# Side-chain swaps in an antibody Fv modelled against HesB

The target is HesB, a protein associated with iron-sulfur cluster assembly; the sequence used may be one domain of it. The site spans several strands and adjoining loops, mixing hydrophobic and charged side chains.

Target sequence: MMQQLKSKIFLRDEAKAWLNRHNGGSEVIRVVPSYAPVGHQCYELYTAYDQTGENLGRVLFDSDGYWIYDGDDLNVIEQEQVAKFIINYVEVL

Starting antibody Fv: VH: QVQLVQSGAEVKKPGSSVKVSCKASGYIDTSKAVNWVRQAPGQGLEWMGWIYPALGATYYNPKFKGRVTITADKSTSTAYMELSSLRSEDTAVYYCARSGHTGSLGYWGQGTTVTVSS VL: DIVMTQSPDSLAVSLGERATINCRSSQSYVYSGVEITVEWYQQKPGQPPKLLIYKTSRRASGVPDRFSGSGSGTDFTLTISSLQAEDVAVYYCFHTLIQRYTFGGGTKVEIK

Predicted starting complex, target first:
Amino acid sequence: MMQQLKSKIFLRDEAKAWLNRHNGGSEVIRVVPSYAPVGHQCYELYTAYDQTGENLGRVLFDSDGYWIYDGDDLNVIEQEQVAKFIINYVEVL
Amino acid sequence: QVQLVQSGAEVKKPGSSVKVSCKASGYIDTSKAVNWVRQAPGQGLEWMGWIYPALGATYYNPKFKGRVTITADKSTSTAYMELSSLRSEDTAVYYCARSGHTGSLGYWGQGTTVTVSS
Amino acid sequence: DIVMTQSPDSLAVSLGERATINCRSSQSYVYSGVEITVEWYQQKPGQPPKLLIYKTSRRASGVPDRFSGSGSGTDFTLTISSLQAEDVAVYYCFHTLIQRYTFGGGTKVEIK
Repeated sequence: MMQQLKSKIFLRDEAKAWLNRHNGGSEVIRVVPSYAPVGHQCYELYTAYDQTGENLGRVLFDSDGYWIYDGDDLNVIEQEQVAKFIINYVEVL
Repeated sequence: QVQLVQSGAEVKKPGSSVKVSCKASGYIDTSKAVNWVRQAPGQGLEWMGWIYPALGATYYNPKFKGRVTITADKSTSTAYMELSSLRSEDTAVYYCARSGHTGSLGYWGQGTTVTVSS
Repeated sequence: DIVMTQSPDSLAVSLGERATINCRSSQSYVYSGVEITVEWYQQKPGQPPKLLIYKTSRRASGVPDRFSGSGSGTDFTLTISSLQAEDVAVYYCFHTLIQRYTFGGGTKVEIK
């Protein structure tokens, strides 16, 4: 799925996302803004339970809203949930 | 599995440029980064930068910023690293590497020797 | 940037004995609640590096179980429990922090 995007920064600070996993369970993950080249955005993904903070990969967006997942721990459906969370993120005060 | 084949050795004069190619065969995941790493004779490994071919996103080690350009051609599954304004200290073996696990360098090319001499 | 400092620079170990290589990072975490992890690479003369360990303690496919990684915080260790002749190589620690990649300086392992 392709989504047109104007120069909007989706997340400025870390946020937690609810993720429905392929094993039938649910997991809260940390979505962390990271360095990206000009015109791109990058979000590192971590487990949210406190033992280790295992890296689950990253999602990169270009200026047009196309995205990729660089990682080994999320299937396509999980990746789409994360990308949708990021794109639609509304800051909570 | 992925095999990475690099272009052949080059001898260059100071002030010139070199462009090294890295062609991947087998299964290609363009959502994984291609990295470039060099190693001067008798020295350690030095990371130069990466590209995500699917988006064209690049990042360069600040040490090389301004002299290194990394590109990719998805249609030929080939990544390129060009280093300009060559100096004798750029004499090294240059490797391409692709991610295996997230952030790891699981697949390596055979290396390309670049010799810079006057 | 995170600096990775390896020690020792070189190490001579008798066949069958334990070799221990240390790597220290300049900081212990990427972000609050996320600890640094490291990877270990083996490089034999004339060859490209080979991934041994990722995520601090996980062996890559095909890596013998005499190789193990451990550590947390800023201190990380690669252990070869029983050195064999084919283990003569230079070993590098490595980390990826927000796509900013850094190798340690390397540790040369030789047979005593």

All structures and effects described here are computed predictions, with no binding measurements behind them. Binder residues carry H: for the heavy chain or L: for the light chain, and target residues have no prefix. Numbering runs sequentially along each chain. Each design is built from and compared with the template, the best design up to that point, initially the starting Fv.

(1) With phenylalanine in place of both L:Tyr31 and L:Tyr101, and aspartate in place of L:Glu35, predicted binding strength is far lower than for the template. In the template, L:Tyr31 of CDR-L1 rests against Val32 and Tyr46, while L:Glu35 only grazes Thr52 and L:Tyr101 of CDR-L3 grazes Arg58. The variant cannot be placed reliably on the target. The swaps merely remove hydroxyls and shorten an acidic side chain, and the old contacts do not explain so large an effect.

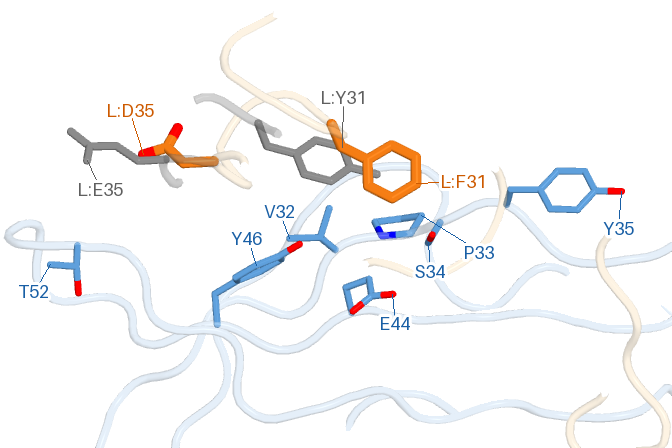
Phenylalanine at L:31 and aspartate at L:35 are overlaid on the template pose near Val32, Tyr46 and Thr52, with old side chains gray, new ones orange and target residues blue. Dashes in these pictures mark polar contacts in a single prediction; the text follows the consensus of the predictions, so the two can differ.

(2) In terms of predicted binding, proline in place of H:Ser31, histidine in place of L:Tyr31 and leucine in place of L:Arg58 together are a step backward. The CDR-H1 serine lies against Ile68 and hydrogen-bonds to the Tyr69 backbone, whereas proline only skims that strand. Histidine keeps Val32 but loses Tyr46. In CDR-L2, leucine gives up the salt bridge to Glu54, and L:Lys55 loses its bond to the Asn55 backbone. Any of these losses could contribute.

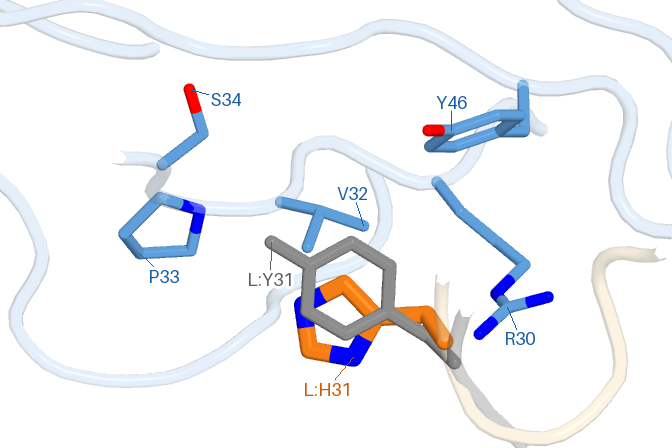
Histidine replaces L:Tyr31 near Arg30, Val32 and Tyr46.

(3) Where alanine stands in place of H:Lys32 and methionine in place of L:Val34, expected affinity falls sharply. The lysine forms salt bridges with Asp70 and Asp72 and a hydrogen bond to the Gly71 backbone, and the valine leans on Tyr46. No dependable binding geometry emerges for the variant. Removing a positive charge from this acidic stretch is a plausible cause, although the longer methionine may also fit poorly.

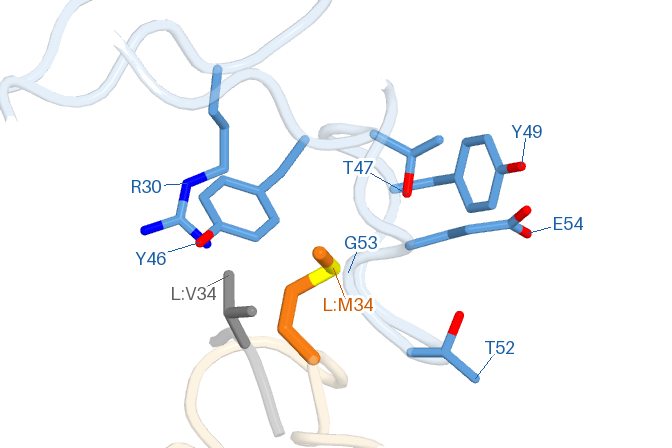
Methionine at L:34 is overlaid on the template pose near Arg30, Tyr46 and Gly53.

(4) When glutamate is put in place of H:Tyr52, tyrosine in place of H:Thr58 and serine in place of L:Tyr31, modelled binding weakens greatly. H:Tyr52 of CDR-H2 covers Leu60 and Ile68 and hydrogen-bonds to Asp70, while H:Thr58 only brushes Pro37. The variant's position is too uncertain to assign contacts. Glutamate would remove the aromatic cover and set a negative charge beside Asp70, a likely liability, though serine also gives up the ring that meets Val32 and Tyr46.

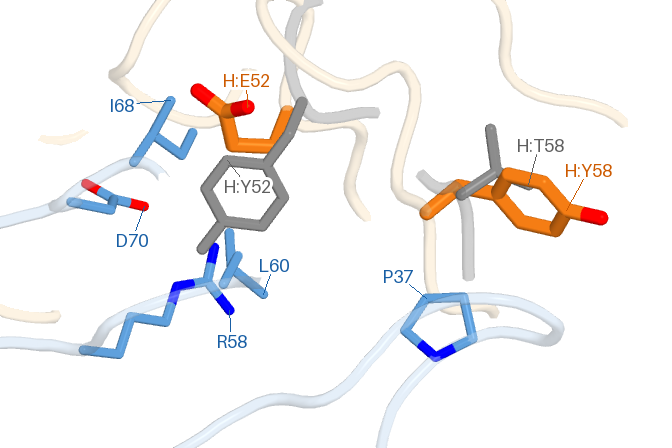
Glutamate at H:52 and tyrosine at H:58 are shown with Pro37, Leu60, Ile68 and Asp70.

(5) If the binder takes arginine in place of H:Leu55 and glycine in place of L:Ser32, its engagement is predicted to be severely impaired. The CDR-H2 leucine nestles among His40, Leu60, Asp62 and Ile68, and the serine bonds to Arg30 through its backbone. The variant settles into no reliable arrangement. Despite the nearby Asp62, arginine may be ill suited to this partly hydrophobic patch, and glycine may loosen CDR-L1.

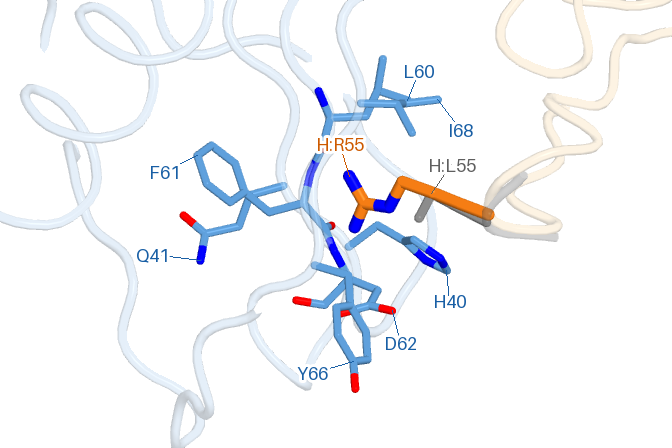
Arginine at H:55 is overlaid on the template pose among His40, Leu60, Asp62 and Ile68.

(6) Relative to the template, lysine in place of L:Tyr31 and leucine in place of L:Arg58 leave the predicted association about the same. Neither new residue keeps a stable contact, so the packing with Val32 and Tyr46 and this salt bridge to Glu54 disappear, as does the bond from L:Lys55 to Asn55. These interactions appear dispensable here. Design 2 shares the leucine, which points to its proline or histidine as the source of its decline.

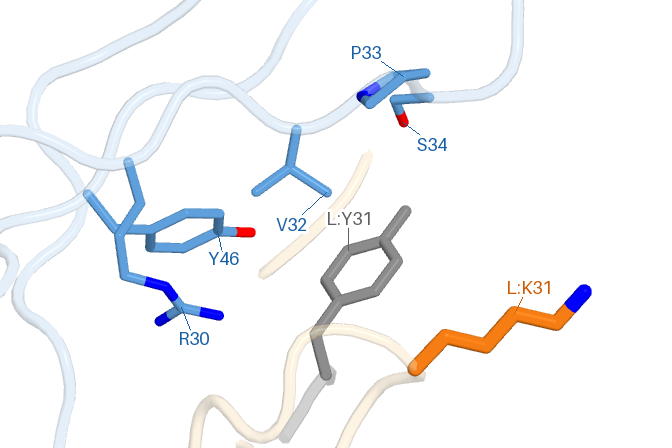
Lysine replaces L:Tyr31 near Arg30, Val32 and Tyr46.

(7) With alanine in place of H:Ser31 and glutamine in place of L:Glu35, computed binding strength seems level with the template. Alanine still meets Ile68 but cannot make the hydroxyl bond to Tyr69. Glutamine moves closer to Thr52, adding packing and a hydrogen bond between backbones. The changes may offset each other, or both may matter little. The starting Fv remains the template.

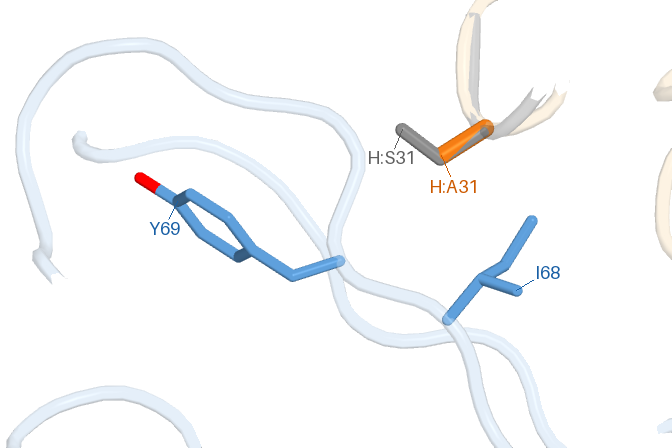
Alanine replaces H:Ser31 beside Ile68 and Tyr69.

(8) In terms of predicted binding, serine in place of H:Thr102 with isoleucine in place of L:Lys55 is a large step backward. Serine preserves the backbone bond from CDR-H3 to Asp72. Isoleucine, however, forfeits the lysine's salt bridges to Glu54 and Asp73 and its bond to the Asn55 backbone, and only brushes Glu54. A new backbone bond from L:Gly33 to Arg30 does not compensate. The lost charge pairing is the likelier cause, though it is not tested alone.

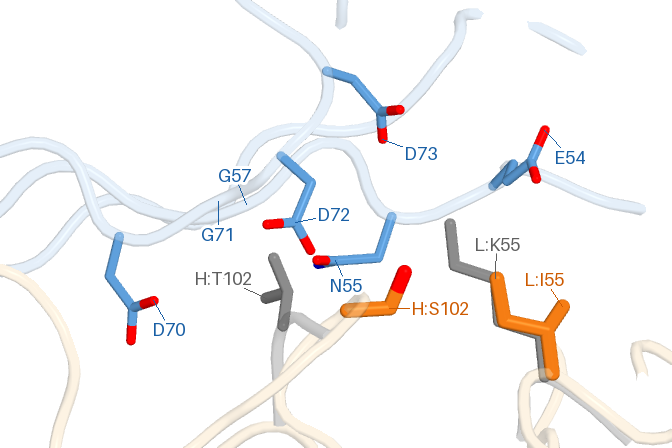
Serine at H:102 and isoleucine at L:55 are shown with Glu54, Asn55, Asp72 and Asp73.

(9) Where methionine stands in place of H:Leu55 and glycine in place of L:Leu97, expected affinity climbs. Methionine retains His40, Leu60 and Ile68 and exchanges Asp62 for Phe61 and Trp67, surroundings that suit a flexible nonpolar chain. The CDR-L3 leucine has no lasting contact, while glycine lightly meets Arg58. Elsewhere, L:Tyr101 gains a hydrogen bond to Arg58, L:Tyr31 bonds with and lies against Glu14, and H:Trp50 leaves Pro37. Either swap could drive this rearrangement, and both pass into the new template.

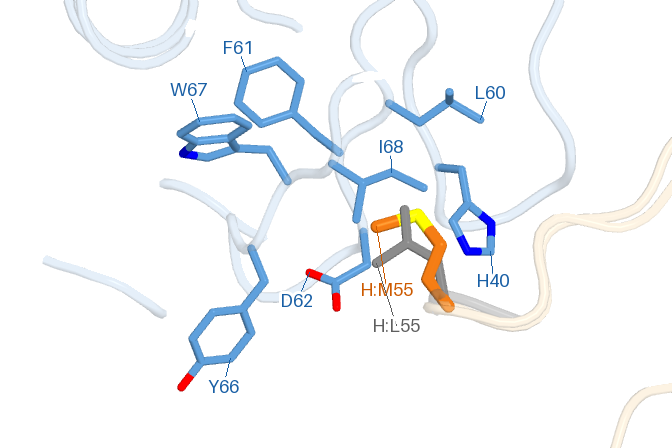
Methionine replaces H:Leu55 among His40, Leu60, Phe61, Trp67 and Ile68.

(10) When isoleucine is put in place of H:Met55 and leucine in place of H:Gly103, modelled binding strengthens. Isoleucine gives up Phe61 and Trp67 but holds His40, Leu60 and Ile68, and its backbone now bonds to His40. In CDR-H3, leucine reaches Arg58, where glycine makes no regular contact. H:Tyr52 also closes on Arg58, and H:Trp50 on Leu60. Tighter packing in this region probably helps, and the pair is carried into the template.

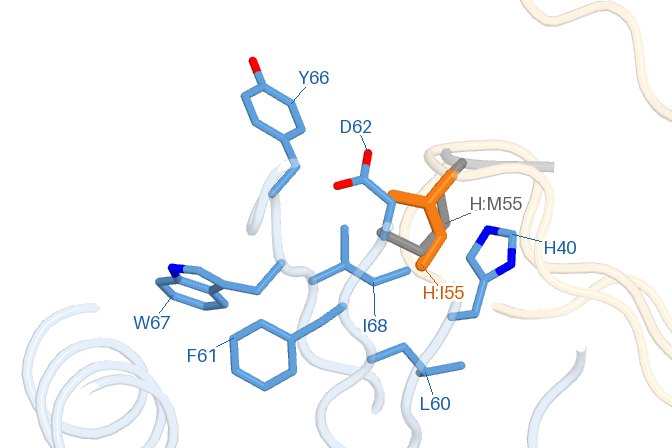
Isoleucine replaces H:Met55 among His40, Leu60, Tyr66 and Ile68.

(11) If the binder takes threonine in place of L:Ser32 and lysine in place of L:Arg58, its predicted engagement is preserved. Threonine keeps the backbone bond to Arg30, and lysine keeps the salt bridge to Glu54, as expected of conservative swaps. An added backbone bond from L:Gly97 to the target's Arg58 brings no evident benefit, and the template stands.

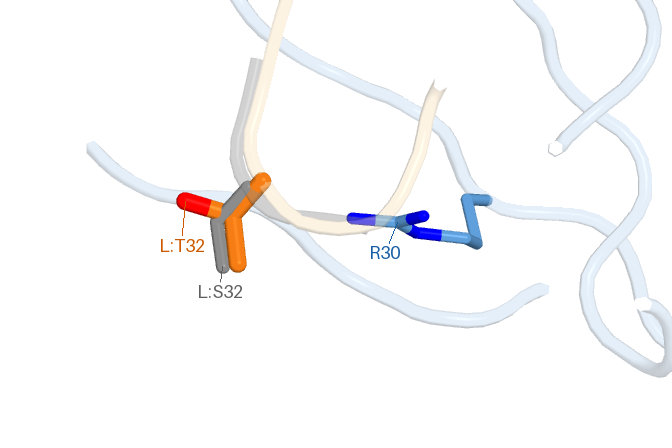
Threonine replaces L:Ser32 beside Arg30.

(12) Relative to the template, asparagine in place of each of H:Tyr59, H:Ser99 and H:His101 strengthens the predicted association. H:Asn59 in CDR-H2 lies against Tyr35 as the tyrosine does. In CDR-H3, the serine and histidine only graze Asp70 and Asp72, whereas H:Asn99 hydrogen-bonds to Asp70 and H:Asn101 to Asp72. Amide donors suit these carboxylates and may account for the gain, even though H:Trp50 loses Leu60. All three swaps enter the template.

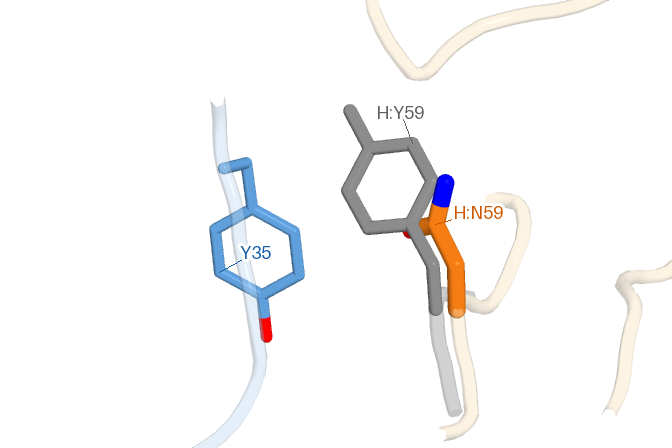
Asparagine replaces H:Tyr59 beside Tyr35.

(13) With isoleucine in place of L:Val34 and lysine in place of L:Glu35, computed binding strength stays close to the template's. Isoleucine keeps the valine's contacts with Tyr46 and Gly53 and extends to Arg30. Lysine reproduces the packing and backbone bond that glutamate makes with Thr52 in this template. Neither interaction requires a particular charge, which may explain why the reversal is tolerated. The swaps are not retained.

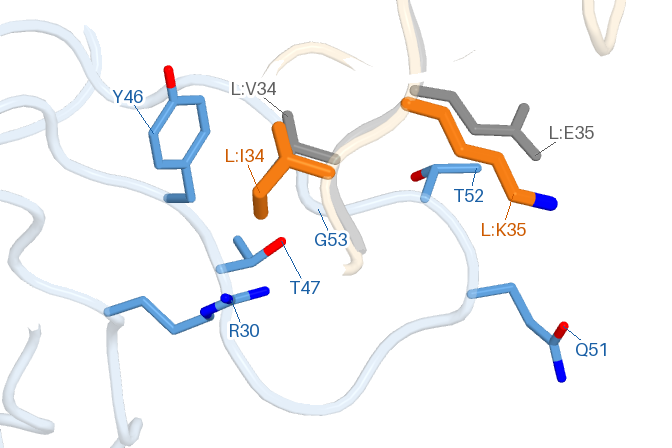
Isoleucine at L:34 and lysine at L:35 are shown with Arg30, Tyr46, Thr52 and Gly53.

(14) In terms of predicted binding, proline in place of H:Ile55, isoleucine in place of H:Thr102 and methionine in place of L:Ser32 amount to a major setback. The template has backbone bonds at these positions to His40, Asp72 and Arg30, respectively. H:Ile55 also fits against His40, Leu60, Tyr66 and Ile68, and H:Thr102 against Asn55. The variant yields no trustworthy placement. Proline could distort CDR-H2 and shrink its hydrophobic contact, but the other swaps may share responsibility.

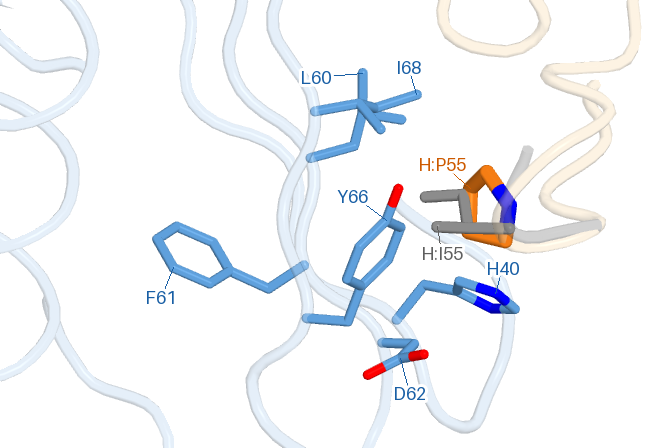
Proline at H:55 is overlaid on the template pose among His40, Leu60, Tyr66 and Ile68.

(15) Where tyrosine stands in place of L:Gly33 and asparagine in place of L:Ile98, expected affinity holds steady. The glycine skims Arg30 and the loop from Gln51 to Gly53, while tyrosine bonds to Arg30 through its backbone. Asparagine abandons the isoleucine's contacts with Ser34 and Glu44. L:Tyr31 shifts from Glu14 and Arg30 to Glu44 and Tyr46, and H:Thr102 gains a bond to Asp73. Gains and losses appear to balance, and the template is unchanged.

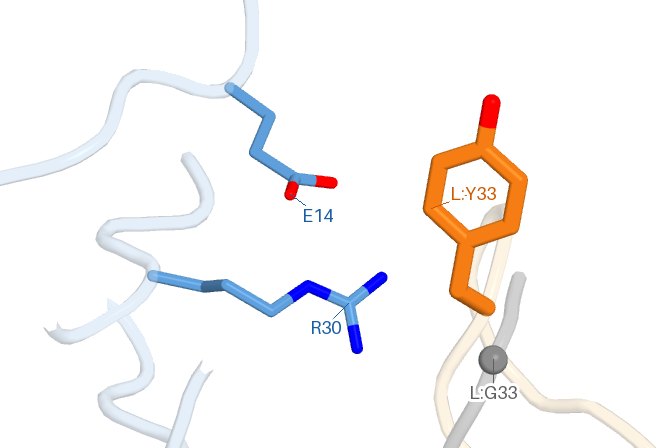
Tyrosine replaces L:Gly33 near Glu14 and Arg30.

The best design overall is design 12, which has a confidently modelled interface and is predicted to bind far better than the starting Fv. It differs from the start at H:Ile55, H:Asn59, H:Asn99, H:Asn101, H:Leu103 and L:Gly97.

Final Fv: VH: QVQLVQSGAEVKKPGSSVKVSCKASGYIDTSKAVNWVRQAPGQGLEWMGWIYPAIGATNYNPKFKGRVTITADKSTSTAYMELSSLRSEDTAVYYCARNGNTLSLGYWGQGTTVTVSS VL: DIVMTQSPDSLAVSLGERATINCRSSQSYVYSGVEITVEWYQQKPGQPPKLLIYKTSRRASGVPDRFSGSGSGTDFTLTISSLQAEDVAVYYCFHTGIQRYTFGGGTKVEIK

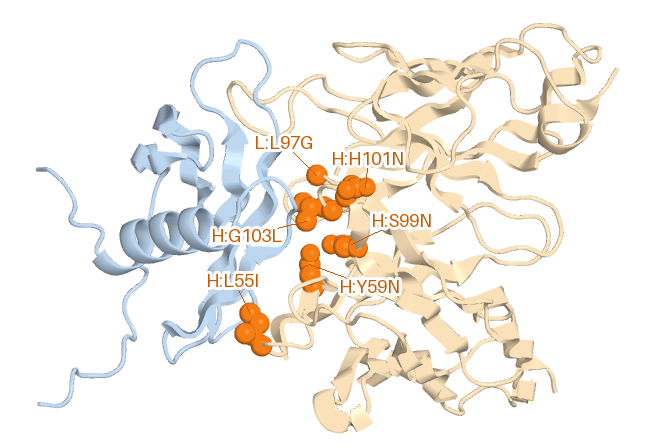
The final complex shows the target in pale blue, the binder in pale orange and the side chains that differ from the start as orange spheres.

The predictions favor a binder that covers the target's hydrophobic patch and complements its acidic residues, although every design combines swaps and individual roles are inferred. Around His40, Leu60 and Ile68, they favor isoleucine or methionine at H:55, with H:Tyr52 bridging to Asp70 and H:Leu103 against Arg58. The acidic residues Glu54, Asp70, Asp72 and Asp73 are best met by lysines at H:32 and L:55 and asparagine donors at H:99 and H:101. A glycine at L:97 accompanies a bond from L:Tyr101 to Arg58.

Positions L:31, L:35 and L:58 tolerate some substantial swaps, though not in every combination, and extra contacts near Arg30 bring no clear predicted gain. The predictions argue against replacing either lysine with a nonpolar residue, placing an acid at H:52, or putting arginine or proline at H:55, and more tentatively against proline at H:31.